Biochemist: What surface does this minibinder cover on its target, a YbgC/FadM family acyl-CoA thioesterase?

Target: MEKTIYYHDTDAGGVVYYANYLKFLEEARTEYLVERGISPHGDFFYAVIECHVKYKSPARYGDRIRVTAEITKITAAQIHFRQDIFHAQDGRLLVTADVRLVCLSRDFKPEALSDDVRGRLQ

Starting binder: SNLTPKERADRAPMEKAVDKASPLILYLDGPDDPEIQGLVVEALALMKEQRKGANPKVTAKLEKVTGKMQKAVKALQ

Here is the predicted structure of the unmutated complex.
């Protein structure tokens, strides 16, 4: 996923407000899942239960960023991602994240990942 | 859902069992211990069965697995 940093993404110092990186990480994961036929509107949904983020270098207004998503582990009910954010033109690493998602039923109870979902993630 | 008072009473033991198991599943579901993962998988399967309605046999099995999960959490502390 690539995107441009707009003024509304930035704080008074002209750099991305740190919390907005969490939104960019989520958008990349949504695209990752949708590309594999996993709907965000299905009988199940995925919630973040843990996110470890390291901020290496700022992105600025007008920058382009590239947000990656790679599965590092699949458990009984969880999908673990490694995600990086790069400055798109010069390749500088801006942010790293380790993210744990849990599959939840509509009543917010843990749900095992189906064989269909597991097959789509491979 | 529009459950009658009797239907709510019949479901309450299963709902309590699910609520006790859920945080333990989230804590224990991880990469590294096959015995613990076996407990997590069994608990998830029993929780999925509860969607068919209240069943005292399923409730009792989930309570037993929950006790084993509680012991596993304590052993990791």
């Amino acid at each position: 996923m690539e995107k441009t940093i707009y003024y509304h993404d930035t704080d008074a110092g002209g750099v991305v407000y740190y919390a907005n990186y969490l939104k960019f990480l989520e958008e990349a994961r949504t695209e990752y899942l949708v590309e594999r036929g996993i709907s965000p509107h299905g009988d199940f949904f995925y919630a973040v239960i843990e996110c470890h983020v390291k901020y290496k270098s700022p992105a600025r207004y007008g920058d382009r960023i590239r947000v990656t998503a790679e599965i590092t582990k699949i458990t009984a009910a969880q999908i673990h991602f490694r995600q990086d954010i790069f400055h798109a033109q010069d390749g500088r690493l801006l942010v790293t994240a380790d993210v744990r998602l849990v599959c939840l039923s509509r009543d917010f109870k843990p749900e095992a990942l189906s064989d269909d979902v597991r097959g789509r993630l491979q | 859902s529009n459950l009658t008072p009797k239907e709510r009473a019949d479901r309450a033991p299963m709902e309590k069992a699910v609520d006790k198991a859920s945080p333990l599943i989230l804590y224990l579901d991880g990469p590294d211990d096959p015995e613990i993962q076996g407990l997590v998988v069994e608990a998830l399967a029993l929780m999925k069965e509860q969607r068919k309605g209240a069943n005292p046999k399923v409730t009792a099995k989930l309570e037993k697995v929950t006790g084993k999960m509680q012991k596993a959490v304590k052993a990791l502390q």

Structural biologist: Several strands and adjoining loops, chiefly around target residues K73 to Q78 and V102 to A112. The binder meets them with its first two helices and the connecting loop. Every structure and binding change here is computed from modelled interfaces, not measured.

Biochemist: Binder L44, in helix 2, packs against target A76, A77, P110, E111 and A112. How does L44S alter the interaction?

Structural biologist: The predicted interaction is greatly diminished, and no reliable pose emerges. Small, polar serine probably cannot fill the space between those target loops.

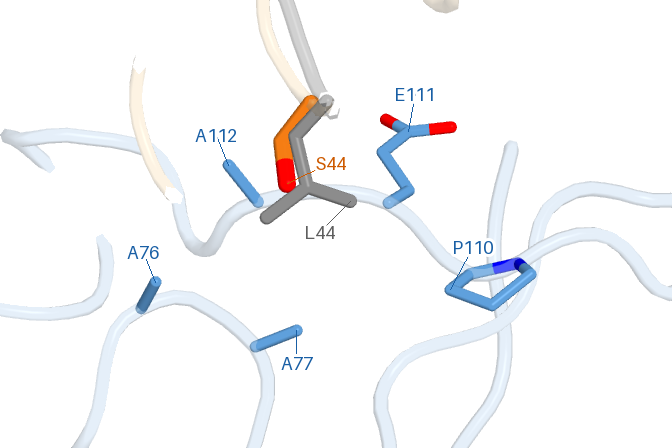
L44S near target A76, A77 and P110 to A112, with the old side chain gray, the new one orange and target residues blue. In every panel, a dashed line is a polar contact in that particular model; only those that persist from model to model count as bonds in the text.

Biochemist: D29, in the binder's loop, hydrogen-bonds to target T75 and the backbone of A76 and A77. It also rests against A76 and Q78, and its own backbone bonds to Q78. Is D29E favourable?

Structural biologist: No, it is predicted to be unfavourable, and the pose becomes uncertain. Glutamate keeps the charge, but its extra length may misplace the carboxylate.

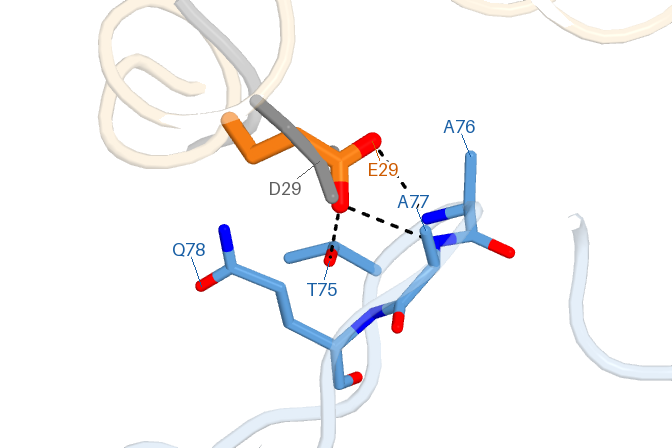
D29E beside target T75 to Q78.

Biochemist: Binder R51, in helix 2, forms a salt bridge with target E111. Does R51F bind more tightly than the parent sequence?

Structural biologist: No, about as tightly in the model. Phenylalanine lies against target D107 instead, so the bridge seems replaceable.

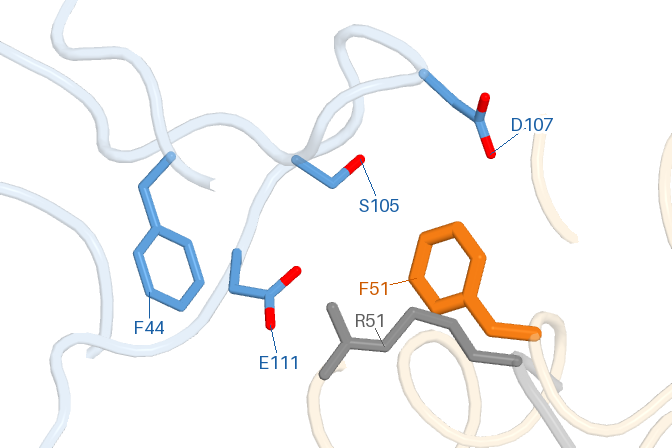
R51F with target F44, S105, D107 and E111.

Biochemist: Binder M47, in helix 2, only grazes target K109 and P110. Is binding better after M47I?

Structural biologist: Not better; predicted binding is essentially unchanged. Isoleucine grazes the same residues, suggesting a peripheral role. Elsewhere, binder L26 loses contact with P110, and D29 its backbone bond to Q78.

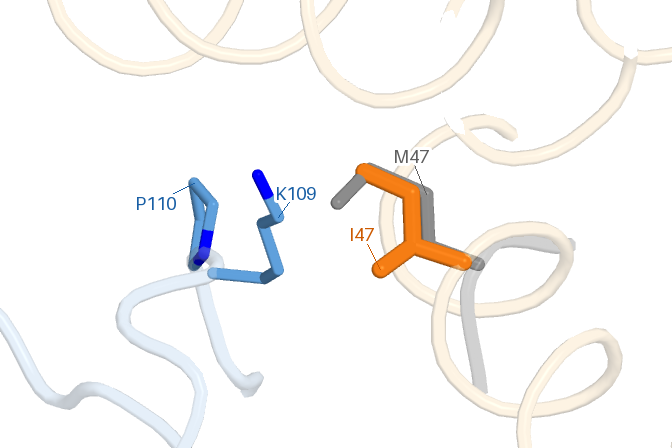
M47I near target K109 and P110.

Biochemist: Back to the binder aspartate bonded to the target's T75 loop. Does D29S leave binding better or worse?

Structural biologist: Much worse, by prediction, with no dependable pose. Serine can hydrogen-bond, but likely lacks the reach and charge to hold several donors at once.

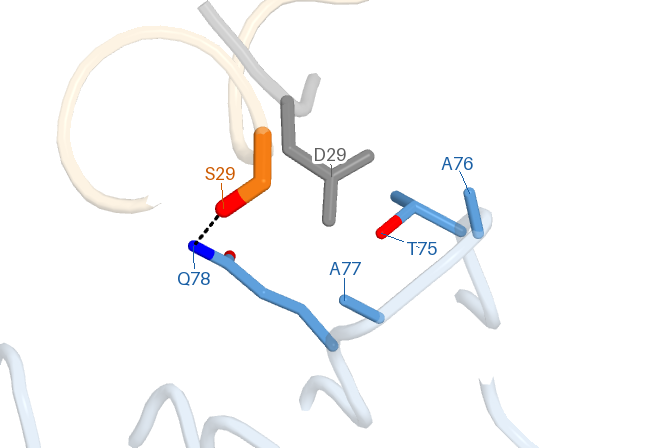
D29S beside target T75 to Q78.

Biochemist: Binder D19, in helix 1, forms a salt bridge with target K109, which M47 brushes. Is binding impaired by D19N with M47W?

Structural biologist: Yes, severely in the model, and the binder's placement is unresolved. Lost charge or tryptophan's bulk could be responsible; this design cannot separate them.

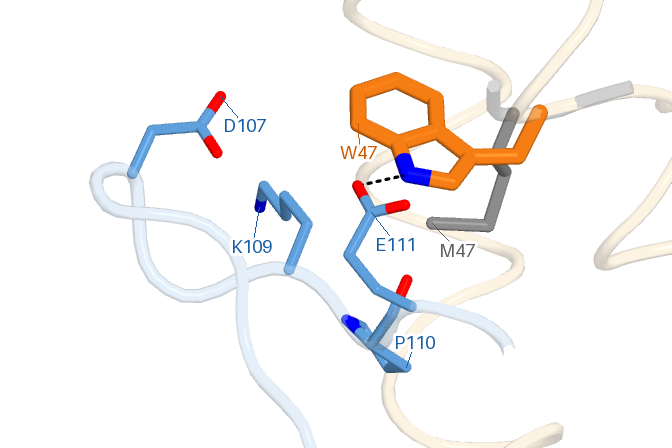
M47W near target D107 and K109 to E111.

Biochemist: What do D29W and R51H together do, replacing the binder's links to the T75 loop and E111?

Structural biologist: They sharply diminish the predicted interaction, leaving no trustworthy pose. Earlier designs make the missing aspartate the likelier cause, though histidine may contribute.

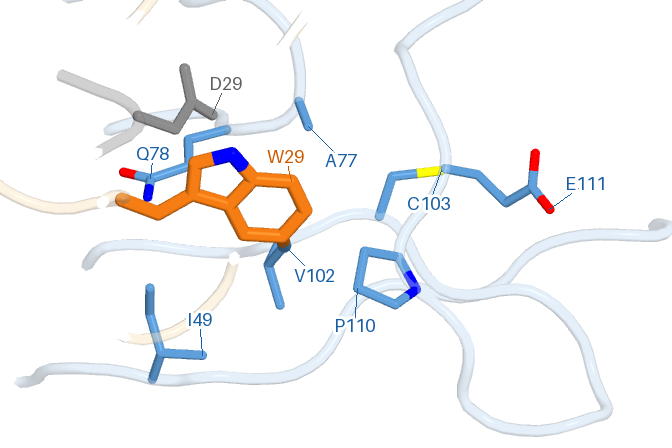
D29W with target I49, A77, Q78 and V102.

Biochemist: Binder loop residue P31 touches target K73 and hydrogen-bonds to it through the backbone. Is P31Y favourable when paired with D29Q, at the T75 loop?

Structural biologist: No, the pair is predicted to be highly unfavourable, and its pose is unreliable. Glutamine is longer than aspartate and uncharged, which may suffice; tyrosine's share is unknown.

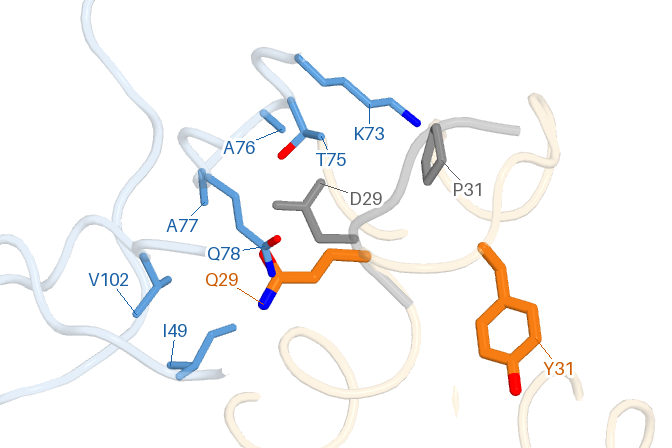
D29Q and P31Y near target K73 and T75 to Q78.

Biochemist: Binder G30, in the loop, skims target T75, and V40, in helix 2, skims A76. Does G30E with V40G bind more tightly?

Structural biologist: No, far less tightly by prediction, without a settled pose. Such light contacts don't explain it. Glycine might weaken the helix, or glutamate disturb the loop.

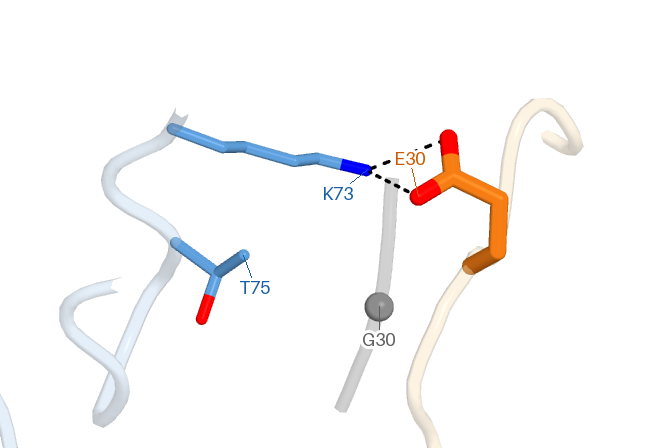
G30E near target K73 and T75.

Biochemist: Is binding better with D29W alone, replacing the carboxylate at the T75 loop?

Structural biologist: No, it is computed to be far worse, with no credible pose. So this swap does damage without R51H, presumably because a bulky indole cannot accept aspartate's hydrogen bonds.

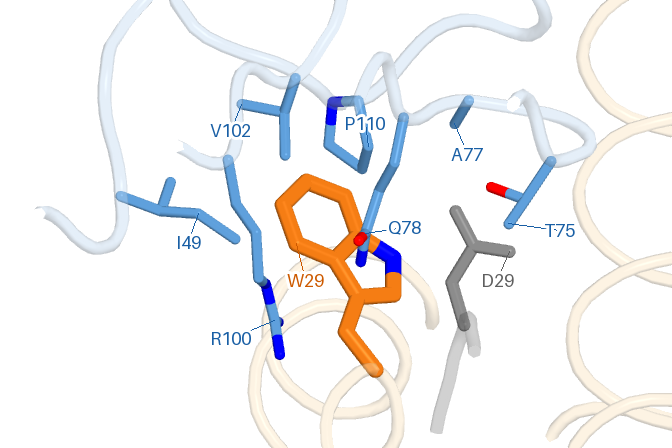
D29W with target T75, A77, Q78 and R100.

Biochemist: Binder L26, in helix 1, sits against target V102 and P110. Combine L26F with D29H at the T75 loop: better or worse?

Structural biologist: Far worse in the prediction, and the pose is in doubt. Losing aspartate could account for that, so phenylalanine cannot be judged separately.

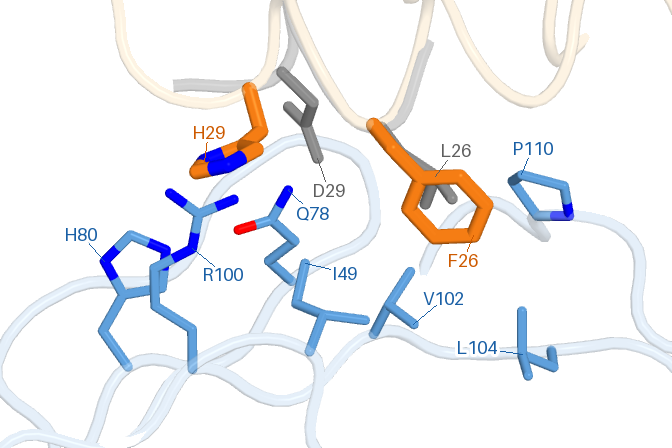
L26F and D29H laid onto the parent sequence's pose, near target Q78, V102 and P110.

Biochemist: Does G30N, replacing the binder glycine that skims T75, impair binding?

Structural biologist: No, predicted binding is preserved. The new residue's backbone hydrogen-bonds to target K73 without evident benefit. Glycine is apparently not essential there.

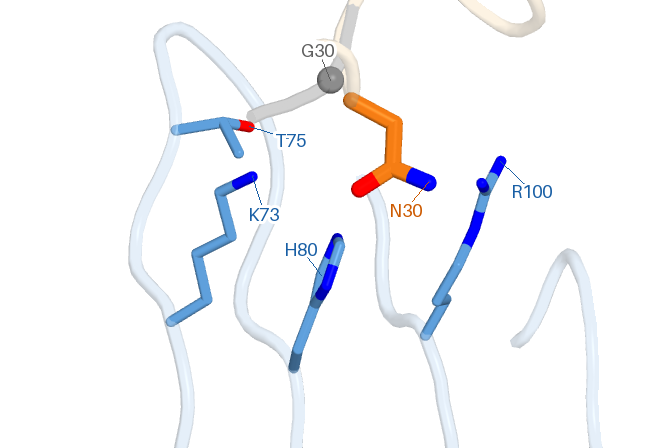
G30N near target K73 and T75.

Biochemist: Binder V18, in helix 1, leans on target K109. How does V18E alter the interaction?

Structural biologist: The modelled interaction is greatly diminished, with no firm pose. Glutamate might seem to suit a lysine, but valine probably supplies nonpolar contact with its hydrocarbon stem, while neighbouring binder D19 already pairs with its charge.

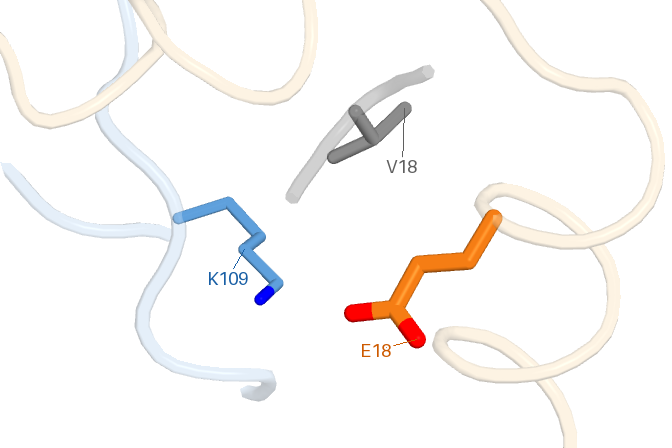
V18E laid onto the parent sequence's pose, beside target K109.

Biochemist: Is L26Q favourable, at the binder leucine touching V102 and P110?

Structural biologist: No, it is predicted to be unfavourable. Glutamine keeps P110 but loses V102, and D29's backbone bond to Q78 goes too. A polar amide likely suits this greasy patch poorly.

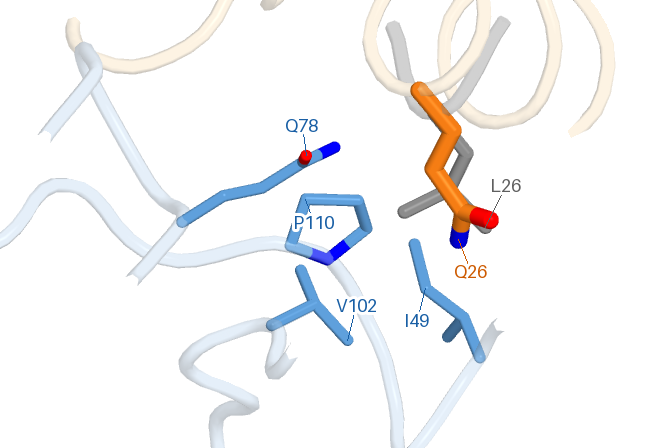
L26Q with target I49, Q78, V102 and P110.

Biochemist: Binder Q37, in helix 2, has no lasting target contact. Does Q37E bind more tightly?

Structural biologist: No, about as tightly by prediction. Glutamate finds no steady partner either, so its charge probably matters little.

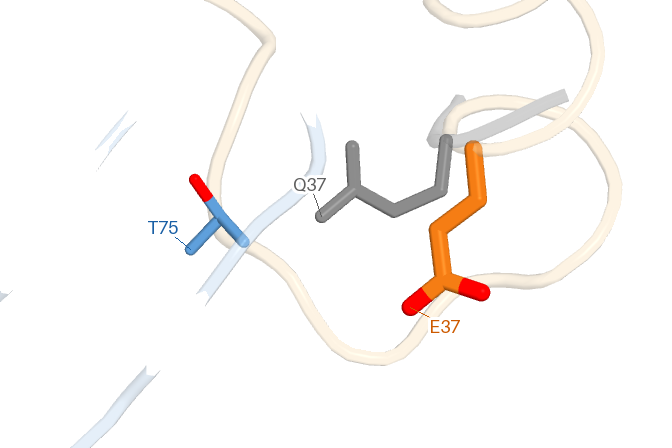
Q37E with target T75.

Biochemist: Binder Q50, also in helix 2, likewise lacks a consistent contact. Is binding better after Q50R?

Structural biologist: Better, yes, in the model. Arginine hydrogen-bonds to target S105 and forms a salt bridge with D107, its length and positive charge apparently extending the interface. This design becomes the parent sequence.

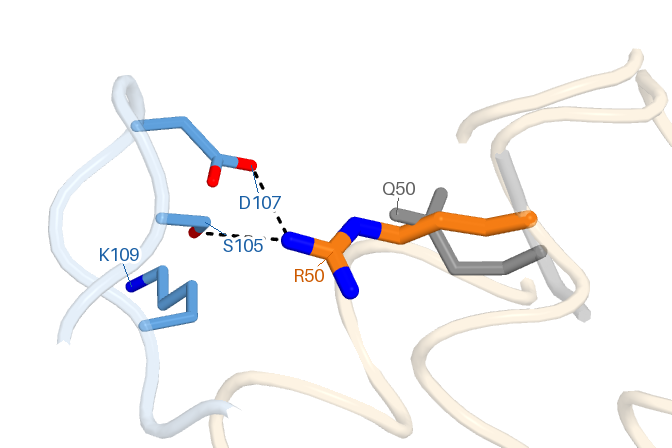
Q50R with target S105, D107 and K109.

Biochemist: In that parent sequence, binder P31 only brushes target K73, and T66, in helix 3, makes no steady target contact. Do P31T and T66V together bind better or worse?

Structural biologist: Better, by prediction, and both carry forward. Neither new residue holds a target contact, and binder D32 loses a salt bridge with K73, so the contacts don't explain the gain. Neither swap can be credited alone.

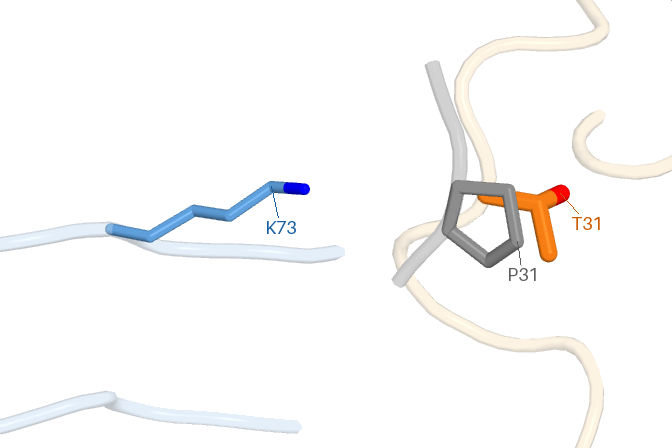
P31T near target K73.

Biochemist: Binder L44 still nestles among target A76, A77 and P110 to A112. Does L44V impair binding?

Structural biologist: Yes, predicted binding is badly impaired. Valine keeps only A112, and the return of binder D32's bridge to K73 doesn't compensate. Like serine, it seems too short to span both loops.

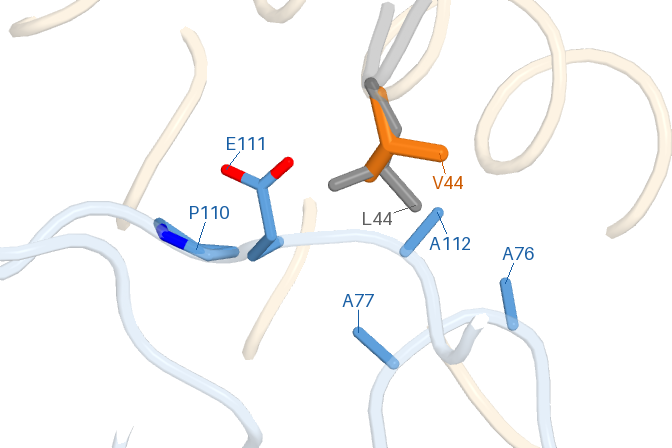
L44V with target A76, A77 and P110 to A112.

Biochemist: Which design is best overall?

Structural biologist: The one carrying P31T, Q50R and T66V. It is predicted to bind far better than the start, with a confidently modelled interface.

Final binder: SNLTPKERADRAPMEKAVDKASPLILYLDGTDDPEIQGLVVEALALMKERRKGANPKVTAKLEKVVGKMQKAVKALQ

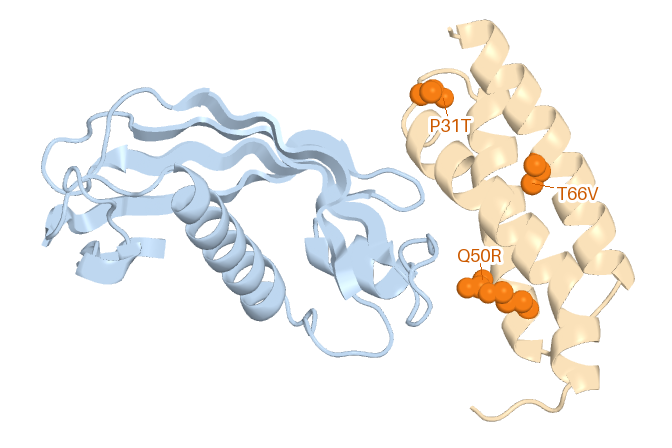
The final complex, with the target pale blue, the binder pale orange and side chains that differ from the start as orange spheres.

Biochemist: So what does this target want from a binder?

Structural biologist: The predictions favour aspartate at binder position 29, bonding to target T75 and the A76 and A77 backbone, and leucine at 44, bridging that loop and P110 to A112. They favour nonpolar residues at 26, against V102 and P110, and at 18, against K109, plus arginine at 50 for S105 and D107. Threonine at 31 and valine at 66 are supported only as a pair.

Binder S22 and I25 also cover P110, and D19 pairs with K109, but their individual worth is untested. Positions 30, 37, 47 and 51 each tolerate a swap in the model. The predictions argue against replacing D29, even with glutamate, shortening L44, or putting glutamine at 26 or glutamate at 18.